# Mutating a minibinder against a bacterial nucleotidyltransferase domain-containing protein

The target is a bacterial nucleotidyltransferase domain-containing protein.

Target sequence: MNKKAAVNVASRKYNPREKISRRAINSVVQRIISHYDVEKIILFGSYAYGNPMEGSDVDILVVMNHNKTNNRKQMFEISRMLAPREFPMDIIVRTPNDIQTRIPQGDWFLKDIVEKGLILFDRTR

Starting binder: MLDLRAFDLIRLTPEEAERAKRELGDDYDPLAAYEDRRGNSLELFLLPDGGTFVLHEKADGSEESFYIPEDDDAQYWEALKAYRRLERAQQ

All structures and mutation effects described here come from computer predictions, not measurements.

## 1. Tyrosine 76 to phenylalanine

The binder's Tyr76, in its second helix, lies against the target's Arg72. Mutated to phenylalanine, it gives a candidate that scores far below the baseline and cannot be placed reliably on the target. Only the hydroxyl is gone, so that group may matter, although the contacts do not show why.

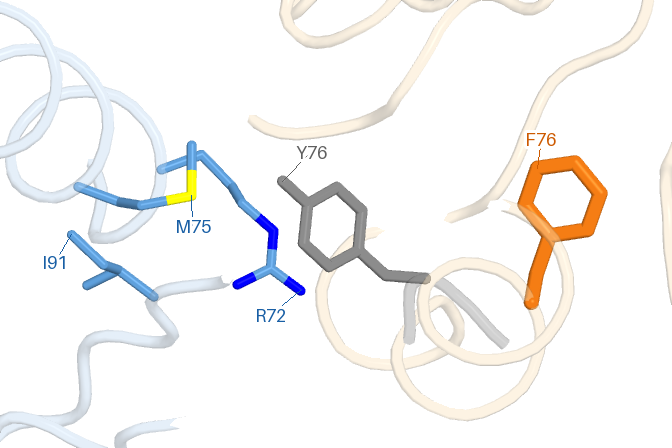
Tyrosine 76 (gray) to phenylalanine (orange), overlaid on the earlier pose, with target Arg72, Met75 and Ile91 in blue. Each close-up shows one of several predicted models, with close polar atoms joined by dashes; some don't hold up in repeat predictions, and the text doesn't count them.

## 2. Aspartate 49 to valine, glutamate 70 to aspartate

Both are binder loop residues. Asp49 grazes the target's Asn70, while Glu70 hydrogen-bonds to target Asn71, Arg72 and Arg94 and forms a salt bridge with Arg94. Predicted binding is much weaker, with no dependable pose. The shorter acid might fall short of its partners, but the valine could also be responsible.

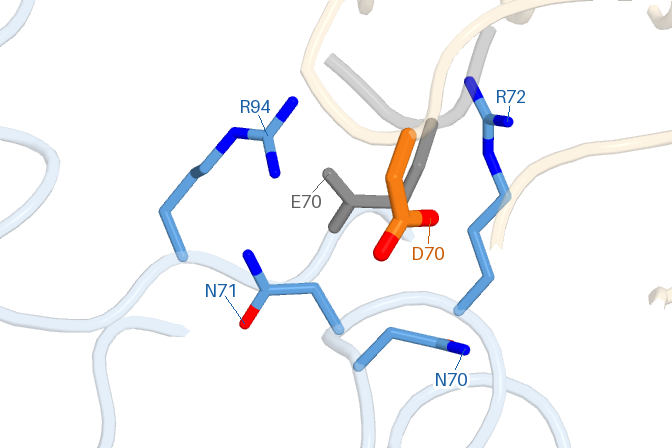
Glutamate 70 to aspartate, with target Asn70, Asn71, Arg72 and Arg94.

## 3. Aspartate 73 to asparagine, arginine 84 to tyrosine

On the binder's second helix, Asp73 forms salt bridges with target Arg72 and Arg94, and Arg84 with target Asp57 and Asp90. The candidate falls far below the baseline, and its placement is uncertain. Each mutation removes a charge that complements the target, so either could account for the drop.

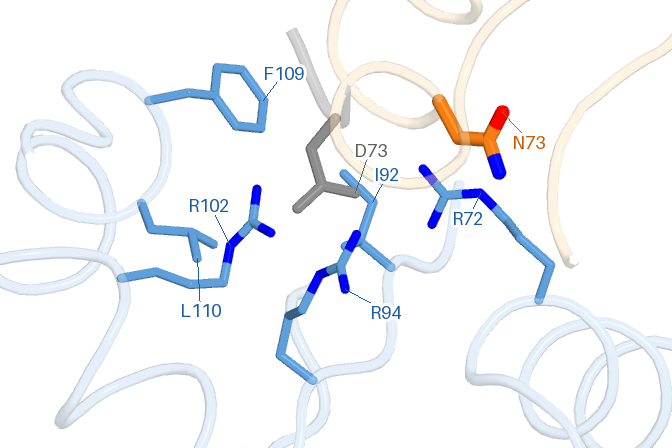
Aspartate 73 to asparagine, overlaid on the earlier pose near target Arg72, Ile92, Arg94 and Phe109.

## 4. Aspartate 29 to leucine, glycine 50 to glutamine

The binder's loop residue Asp29 brushes target Phe76, and Gly50, in its third strand, brushes target Asn70 and Arg72. This pair is predicted to bind far more weakly, with no trustworthy arrangement. Glutamine may crowd the space that glycine leaves open, though the two effects cannot be separated.

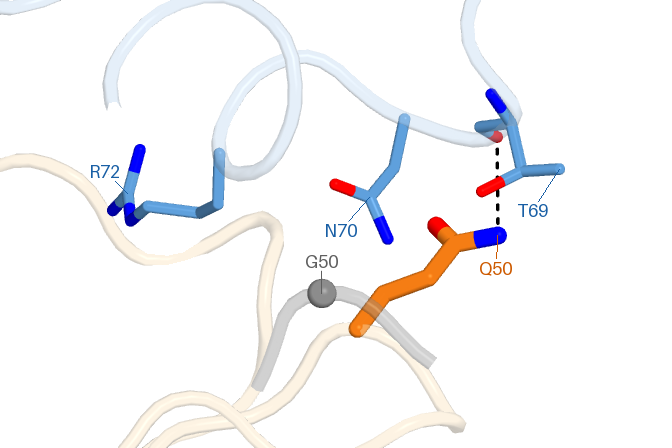
Glycine 50 to glutamine, with target Thr69, Asn70 and Arg72.

## 5. Aspartate 49 to asparagine, arginine 84 to aspartate

Binder Asp49 has only its slight contact with target Asn70, whereas Arg84 pairs with target Asp57 and Asp90. The result scores far below the baseline and has no convincing pose. An acid facing two acids suggests repulsion, but the mutation at 49 may contribute.

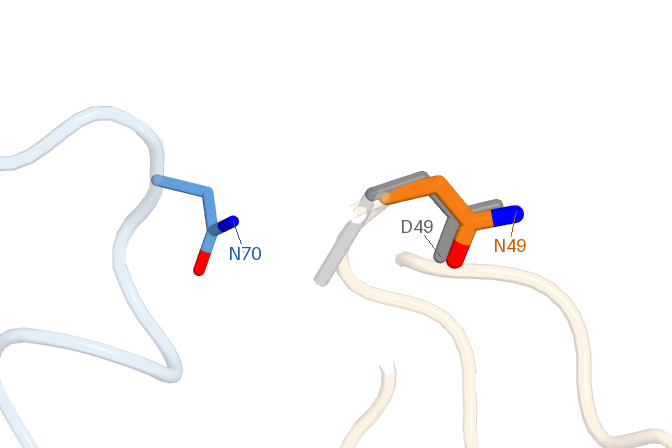
Aspartate 49 to asparagine, overlaid on the earlier pose beside target Asn70.

## 6. Aspartate 73 to threonine

Besides bridging target Arg72 and Arg94, the binder's Asp73 touches Ile92 and Phe109 and sits near the like-charged Asp107. With threonine as the only mutation, predicted binding weakens sharply and the pose becomes unreliable. The two salt bridges apparently outweigh any repulsion from Asp107.

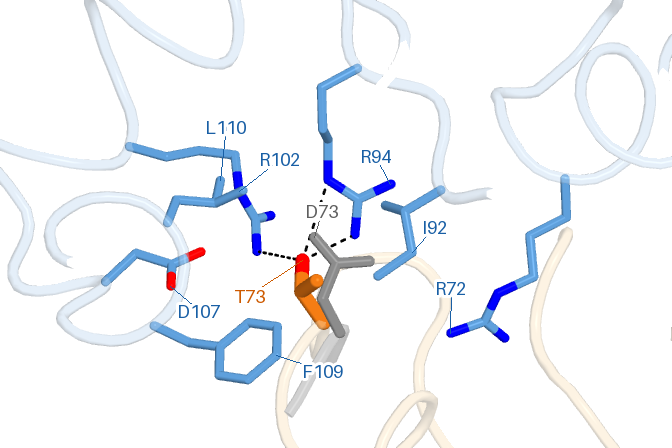
Aspartate 73 to threonine, with target Arg72, Arg94, Asp107 and Phe109.

## 7. Aspartate 73 to tryptophan, tyrosine 76 to valine

Binder Asp73 and Tyr76 both meet the target's Arg72, one through charge and the other through packing. The candidate lands far below the baseline, without a credible placement. Losing both the acid and the ring probably leaves that arginine poorly partnered, and tryptophan may also be too bulky.

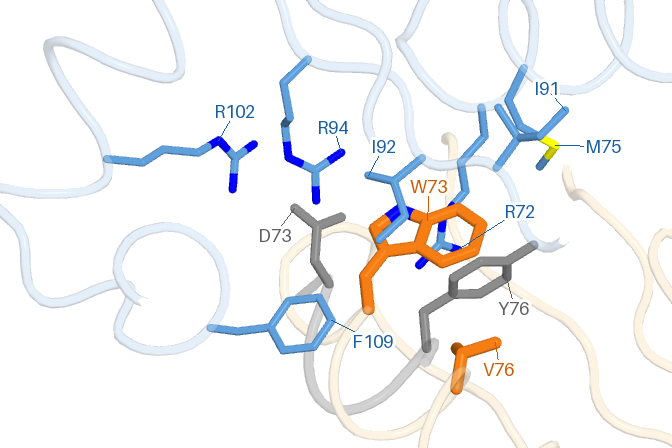
Aspartate 73 to tryptophan and tyrosine 76 to valine, near target Arg72, Met75, Ile92 and Arg94.

## 8. Alanine 74 to phenylalanine

Ala74, on the binder's second helix, rests against target Trp108 and Phe109. The phenylalanine candidate is predicted to bind more tightly and becomes the baseline. Phe74 keeps the same partners, and its ring probably buries more of their aromatic surface than a methyl group can.

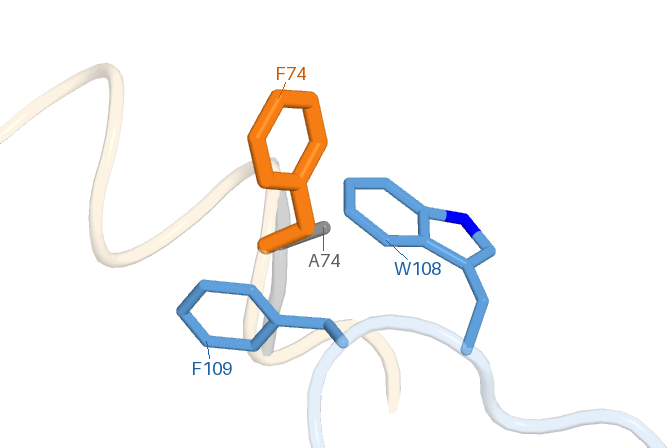
Alanine 74 to phenylalanine, with target Trp108 and Phe109.

## 9. Leucine 31 to isoleucine

Leu31, in the binder's first strand, leans on target Phe76. Isoleucine scores about level with the baseline and is not kept. Ile31 makes a backbone hydrogen bond with target Val7, while both it and binder Leu46 lose contact with Phe76. The gain and the losses may cancel.

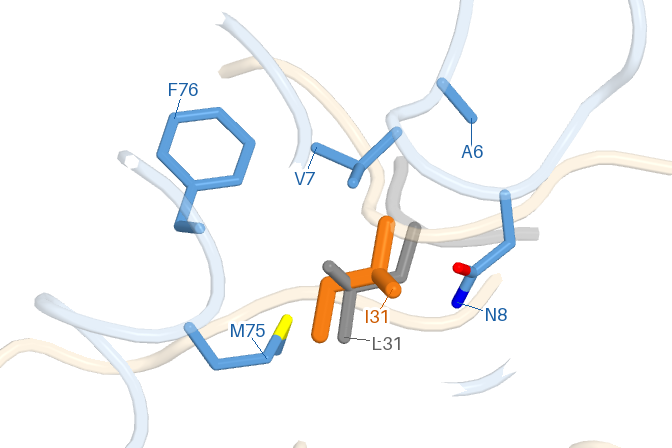
Leucine 31 to isoleucine, with target Ala6, Val7, Asn8 and Phe76.

## 10. Aspartate 27 to glutamate

The binder's loop residue Asp27 has no consistent target contact in this baseline. Lengthening it to glutamate leaves predicted binding essentially unchanged, so aspartate stays. Glu27 keeps the charge and only just reaches target Asn2, presumably too little to matter.

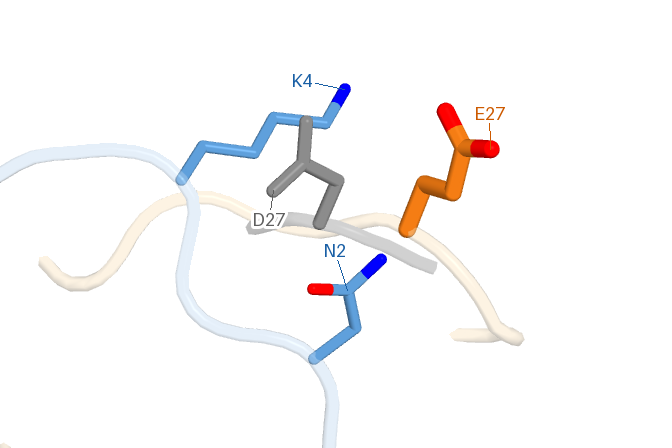
Aspartate 27 to glutamate, with target Asn2 and Lys4.

## 11. Aspartate 27 to tryptophan, aspartate 73 to asparagine

Binder Asp27 lacks a regular partner, while Asp73 holds target Arg72 and Arg94. The pair scores far below the baseline, and the complex is poorly defined. Asparagine has nearly the shape of aspartate without its charge, which makes the lost salt bridges the likely cause, though tryptophan is not tested alone.

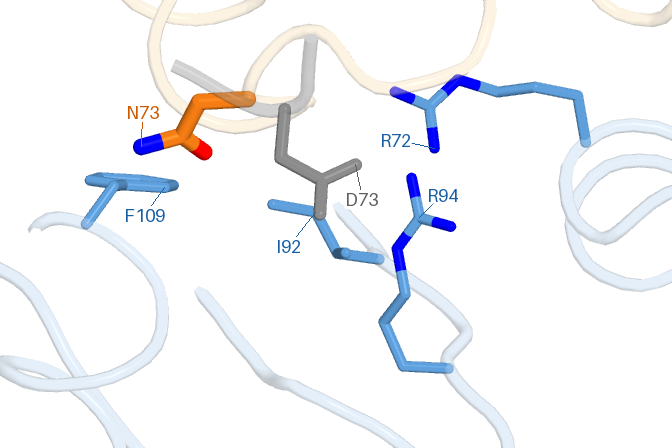
Aspartate 73 to asparagine, overlaid on the earlier pose with target Arg72, Ile92, Arg94 and Phe109.

## 12. Aspartate 29 to isoleucine, histidine 56 to isoleucine

Neither Asp29 in the binder's loop nor His56 in its third strand touches the target consistently in this baseline. Together the mutations are predicted to tighten binding, and both are carried forward.

Ile29 now lies against target Lys4 and Phe76. Its neighbor Pro30 gains contact with target Ala6 and a backbone hydrogen bond with Val7, while Ile56 still has no partner on the target. A greasy residue at 29 may help seat the loop against the target's N-terminal segment, but Ile56 could act through the binder's fold. The leucine at 29 in candidate 4 came with a different second mutation and baseline, so it settles nothing.

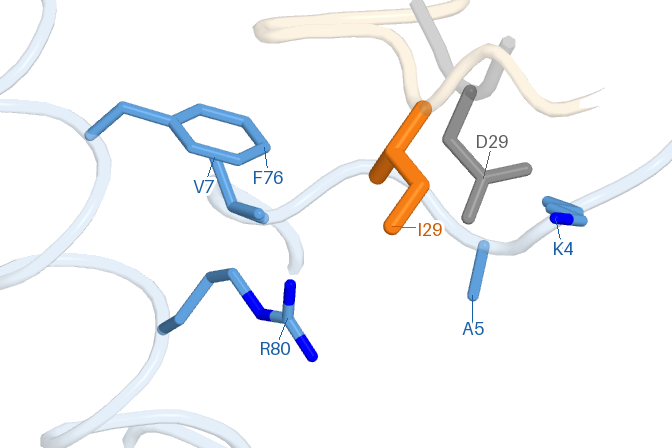
Aspartate 29 to isoleucine, with target Lys4, Ala5, Val7 and Phe76.

## 13. Proline 30 to leucine

The binder's Pro30 touches target Ala6 and shares a backbone hydrogen bond with Val7. Leucine scores above the baseline and is adopted. Leu30 preserves both interactions, and binder Ile29 gains target Lys73, although binder Leu31 and Leu46 let go of Phe76. Removing proline's ring may free the loop to settle more comfortably.

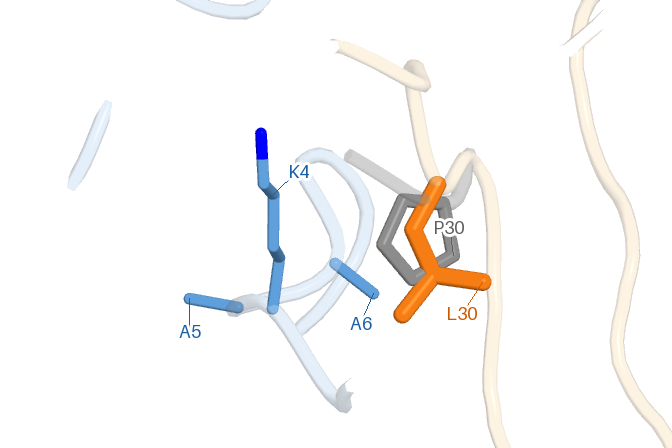
Proline 30 to leucine, with target Lys4, Ala5 and Ala6.

## 14. Serine 41 to threonine

Ser41, in the binder's second strand, makes no lasting target contact. With threonine, the candidate is predicted to bind more weakly. Thr41 makes none either, but binder Leu30 loses target Ala6 and Val7, while Glu70 gains a hydrogen bond to target Asn71. The effect seems indirect, and its route is unclear.

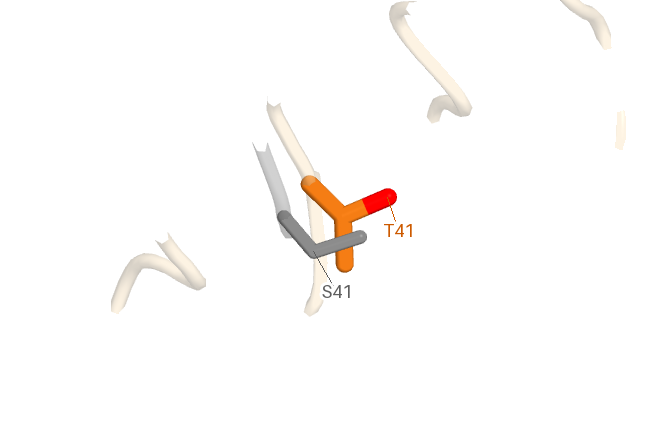
Serine 41 to threonine, with no target residue close enough to draw.

## 15. Glutamate 87 to glycine

Glu87 lies late in the binder's second helix, without a steady target partner. Glycine scores below the baseline. It adds no contact, and the binder loses Leu30's hold on target Ala6 and Val7 and Leu31's backbone hydrogen bond to Asn8. Glycine tends to destabilize helices, which might disturb the fit of the target's N-terminal segment nearby.

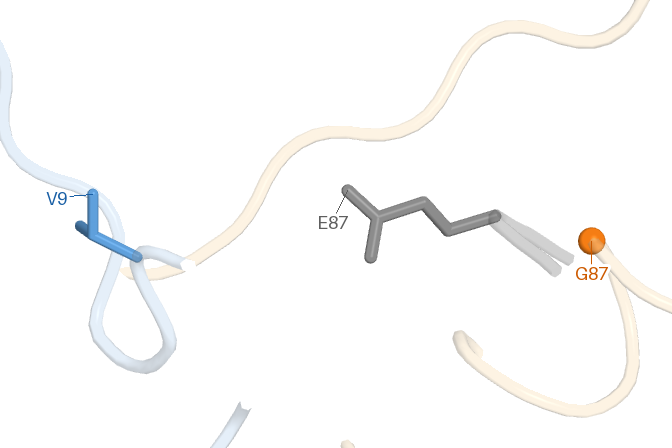
Glutamate 87 to glycine, with target Val9.

## 16. Aspartate 73 to tyrosine

Binder Asp73 still pairs with target Arg72 and Arg94 and touches Ile92 and Phe109. Tyrosine is predicted to bind much more weakly. Tyr73 contacts all four residues and hydrogen-bonds to the backbone of target Val93, and binder Thr52 and Asp71 gain interactions too. However, the salt bridges disappear, as do binder contacts from Ile29 and Leu30. Extra packing apparently cannot replace the charge, in keeping with every other substitution here.

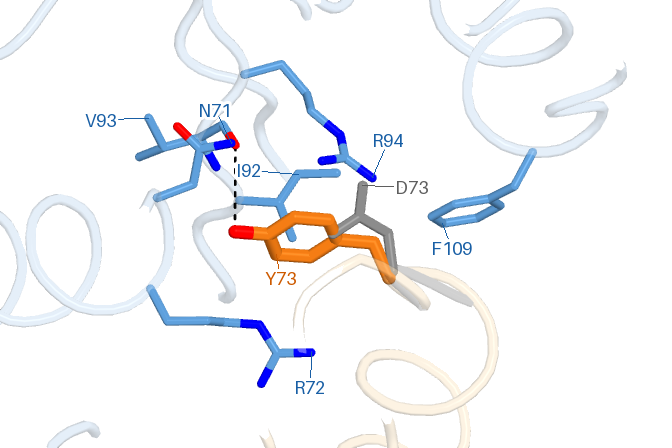
Aspartate 73 to tyrosine, with target Arg72, Ile92, Val93, Arg94 and Phe109.

## 17. Leucine 24 to asparagine

Leu24, in the binder's first helix, has no regular contact with the target. The asparagine candidate comes in below the baseline. Asn24 gains no partner, and the following binder loop loses its grip: Asp27 on target Lys4, Ile29 on Lys73 and Leu30 on Ala6. Leucine may support that loop from within the fold.

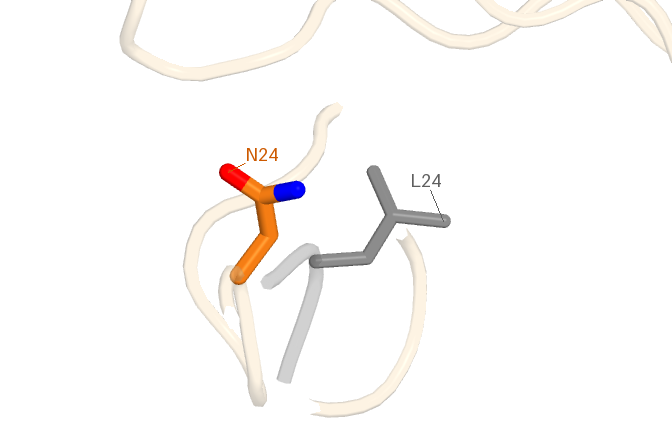
Leucine 24 to asparagine, with the old binder overlaid on the new pose and no target residue close enough to draw.

## 18. Leucine 30 to isoleucine

Binder Leu30 rests against target Ala6 and bonds with Val7 through the backbone. Predicted binding weakens with isoleucine. Ile30 touches target Lys3 instead, and binder Arg84 loses its hydrogen bond to the backbone of Asn8, though Glu70 gains one to Asn71. Branching next to the backbone may spoil the alignment with Val7 that both proline and leucine allow.

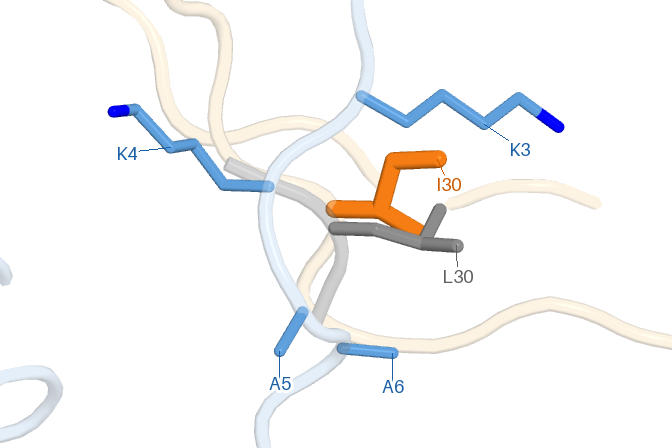
Leucine 30 to isoleucine, with target Lys3, Lys4, Ala5 and Ala6.

## 19. Arginine 37 to lysine, arginine 38 to glutamate

These binder loop arginines have no consistent target contacts. The candidate scores about the same as the baseline, which stays in place. Neither replacement engages the target, which probably explains why even a charge reversal is tolerated.

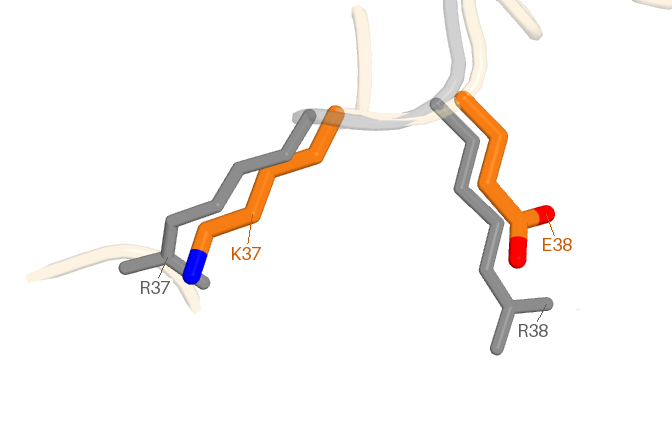
Arginine 37 to lysine and arginine 38 to glutamate, with no target residue close enough to draw.

## The resulting design

The best design is candidate 13, which carries aspartate 29 to isoleucine, proline 30 to leucine, histidine 56 to isoleucine and alanine 74 to phenylalanine. It scores far above the starting binder, and its interface is predicted with confidence.

Final binder: MLDLRAFDLIRLTPEEAERAKRELGDDYILLAAYEDRRGNSLELFLLPDGGTFVLIEKADGSEESFYIPEDDDFQYWEALKAYRRLERAQQ

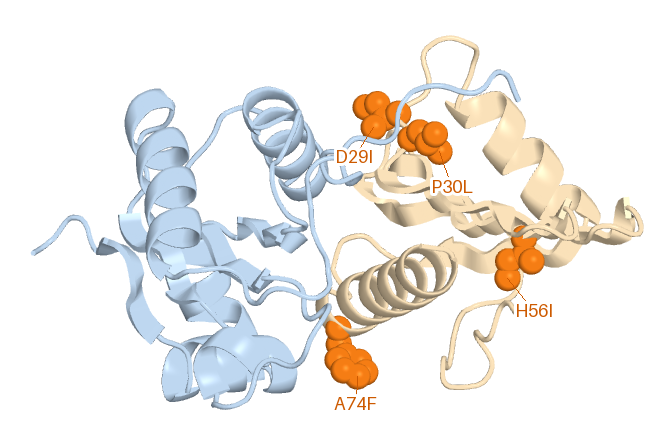
The final complex, with the target pale blue, the binder pale orange and the side chains that differ from the start as orange spheres.

## What this target wants from a binder

The predictions favor matched charges along the binder's second helix and the loop before it. The clearest case is aspartate at 73, facing target Arg72 and Arg94, with binder Glu70 also bridging to Arg94. Farther along, binder Lys81 and Arg84 meet the target's acidic Asp57 and Asp90, and Lys81 also reaches Asp59. Support for Glu70 and Arg84 comes from contacts and paired mutations, and for Lys81 from contacts alone.

Aromatic residues are favored between these charges: phenylalanine at 74 against target Trp108 and Phe109, and tyrosine, hydroxyl included, at 76 beside target Arg72. Binder Trp77, never mutated, touches target Phe44 and Phe109 and hydrogen-bonds to Asp59.

Binder residues 27 to 31 form a second contact area along the target's N-terminal segment. In the best model, Asp27 pairs with target Lys4, Tyr28 lies along Met1, Asn2 and Lys4, and the hydrophobic Ile29 covers Lys73 and Phe76. Leu30 and Leu31 make backbone hydrogen bonds with target Val7 and Asn8, and leucine is preferred at 30 over proline or isoleucine.

Above all, the predictions argue against neutral residues at binder position 73 and phenylalanine at 76. They also disfavor asparagine at 24, threonine at 41 and glycine at 87, which make no steady target contact yet each cost the second area some of its interactions.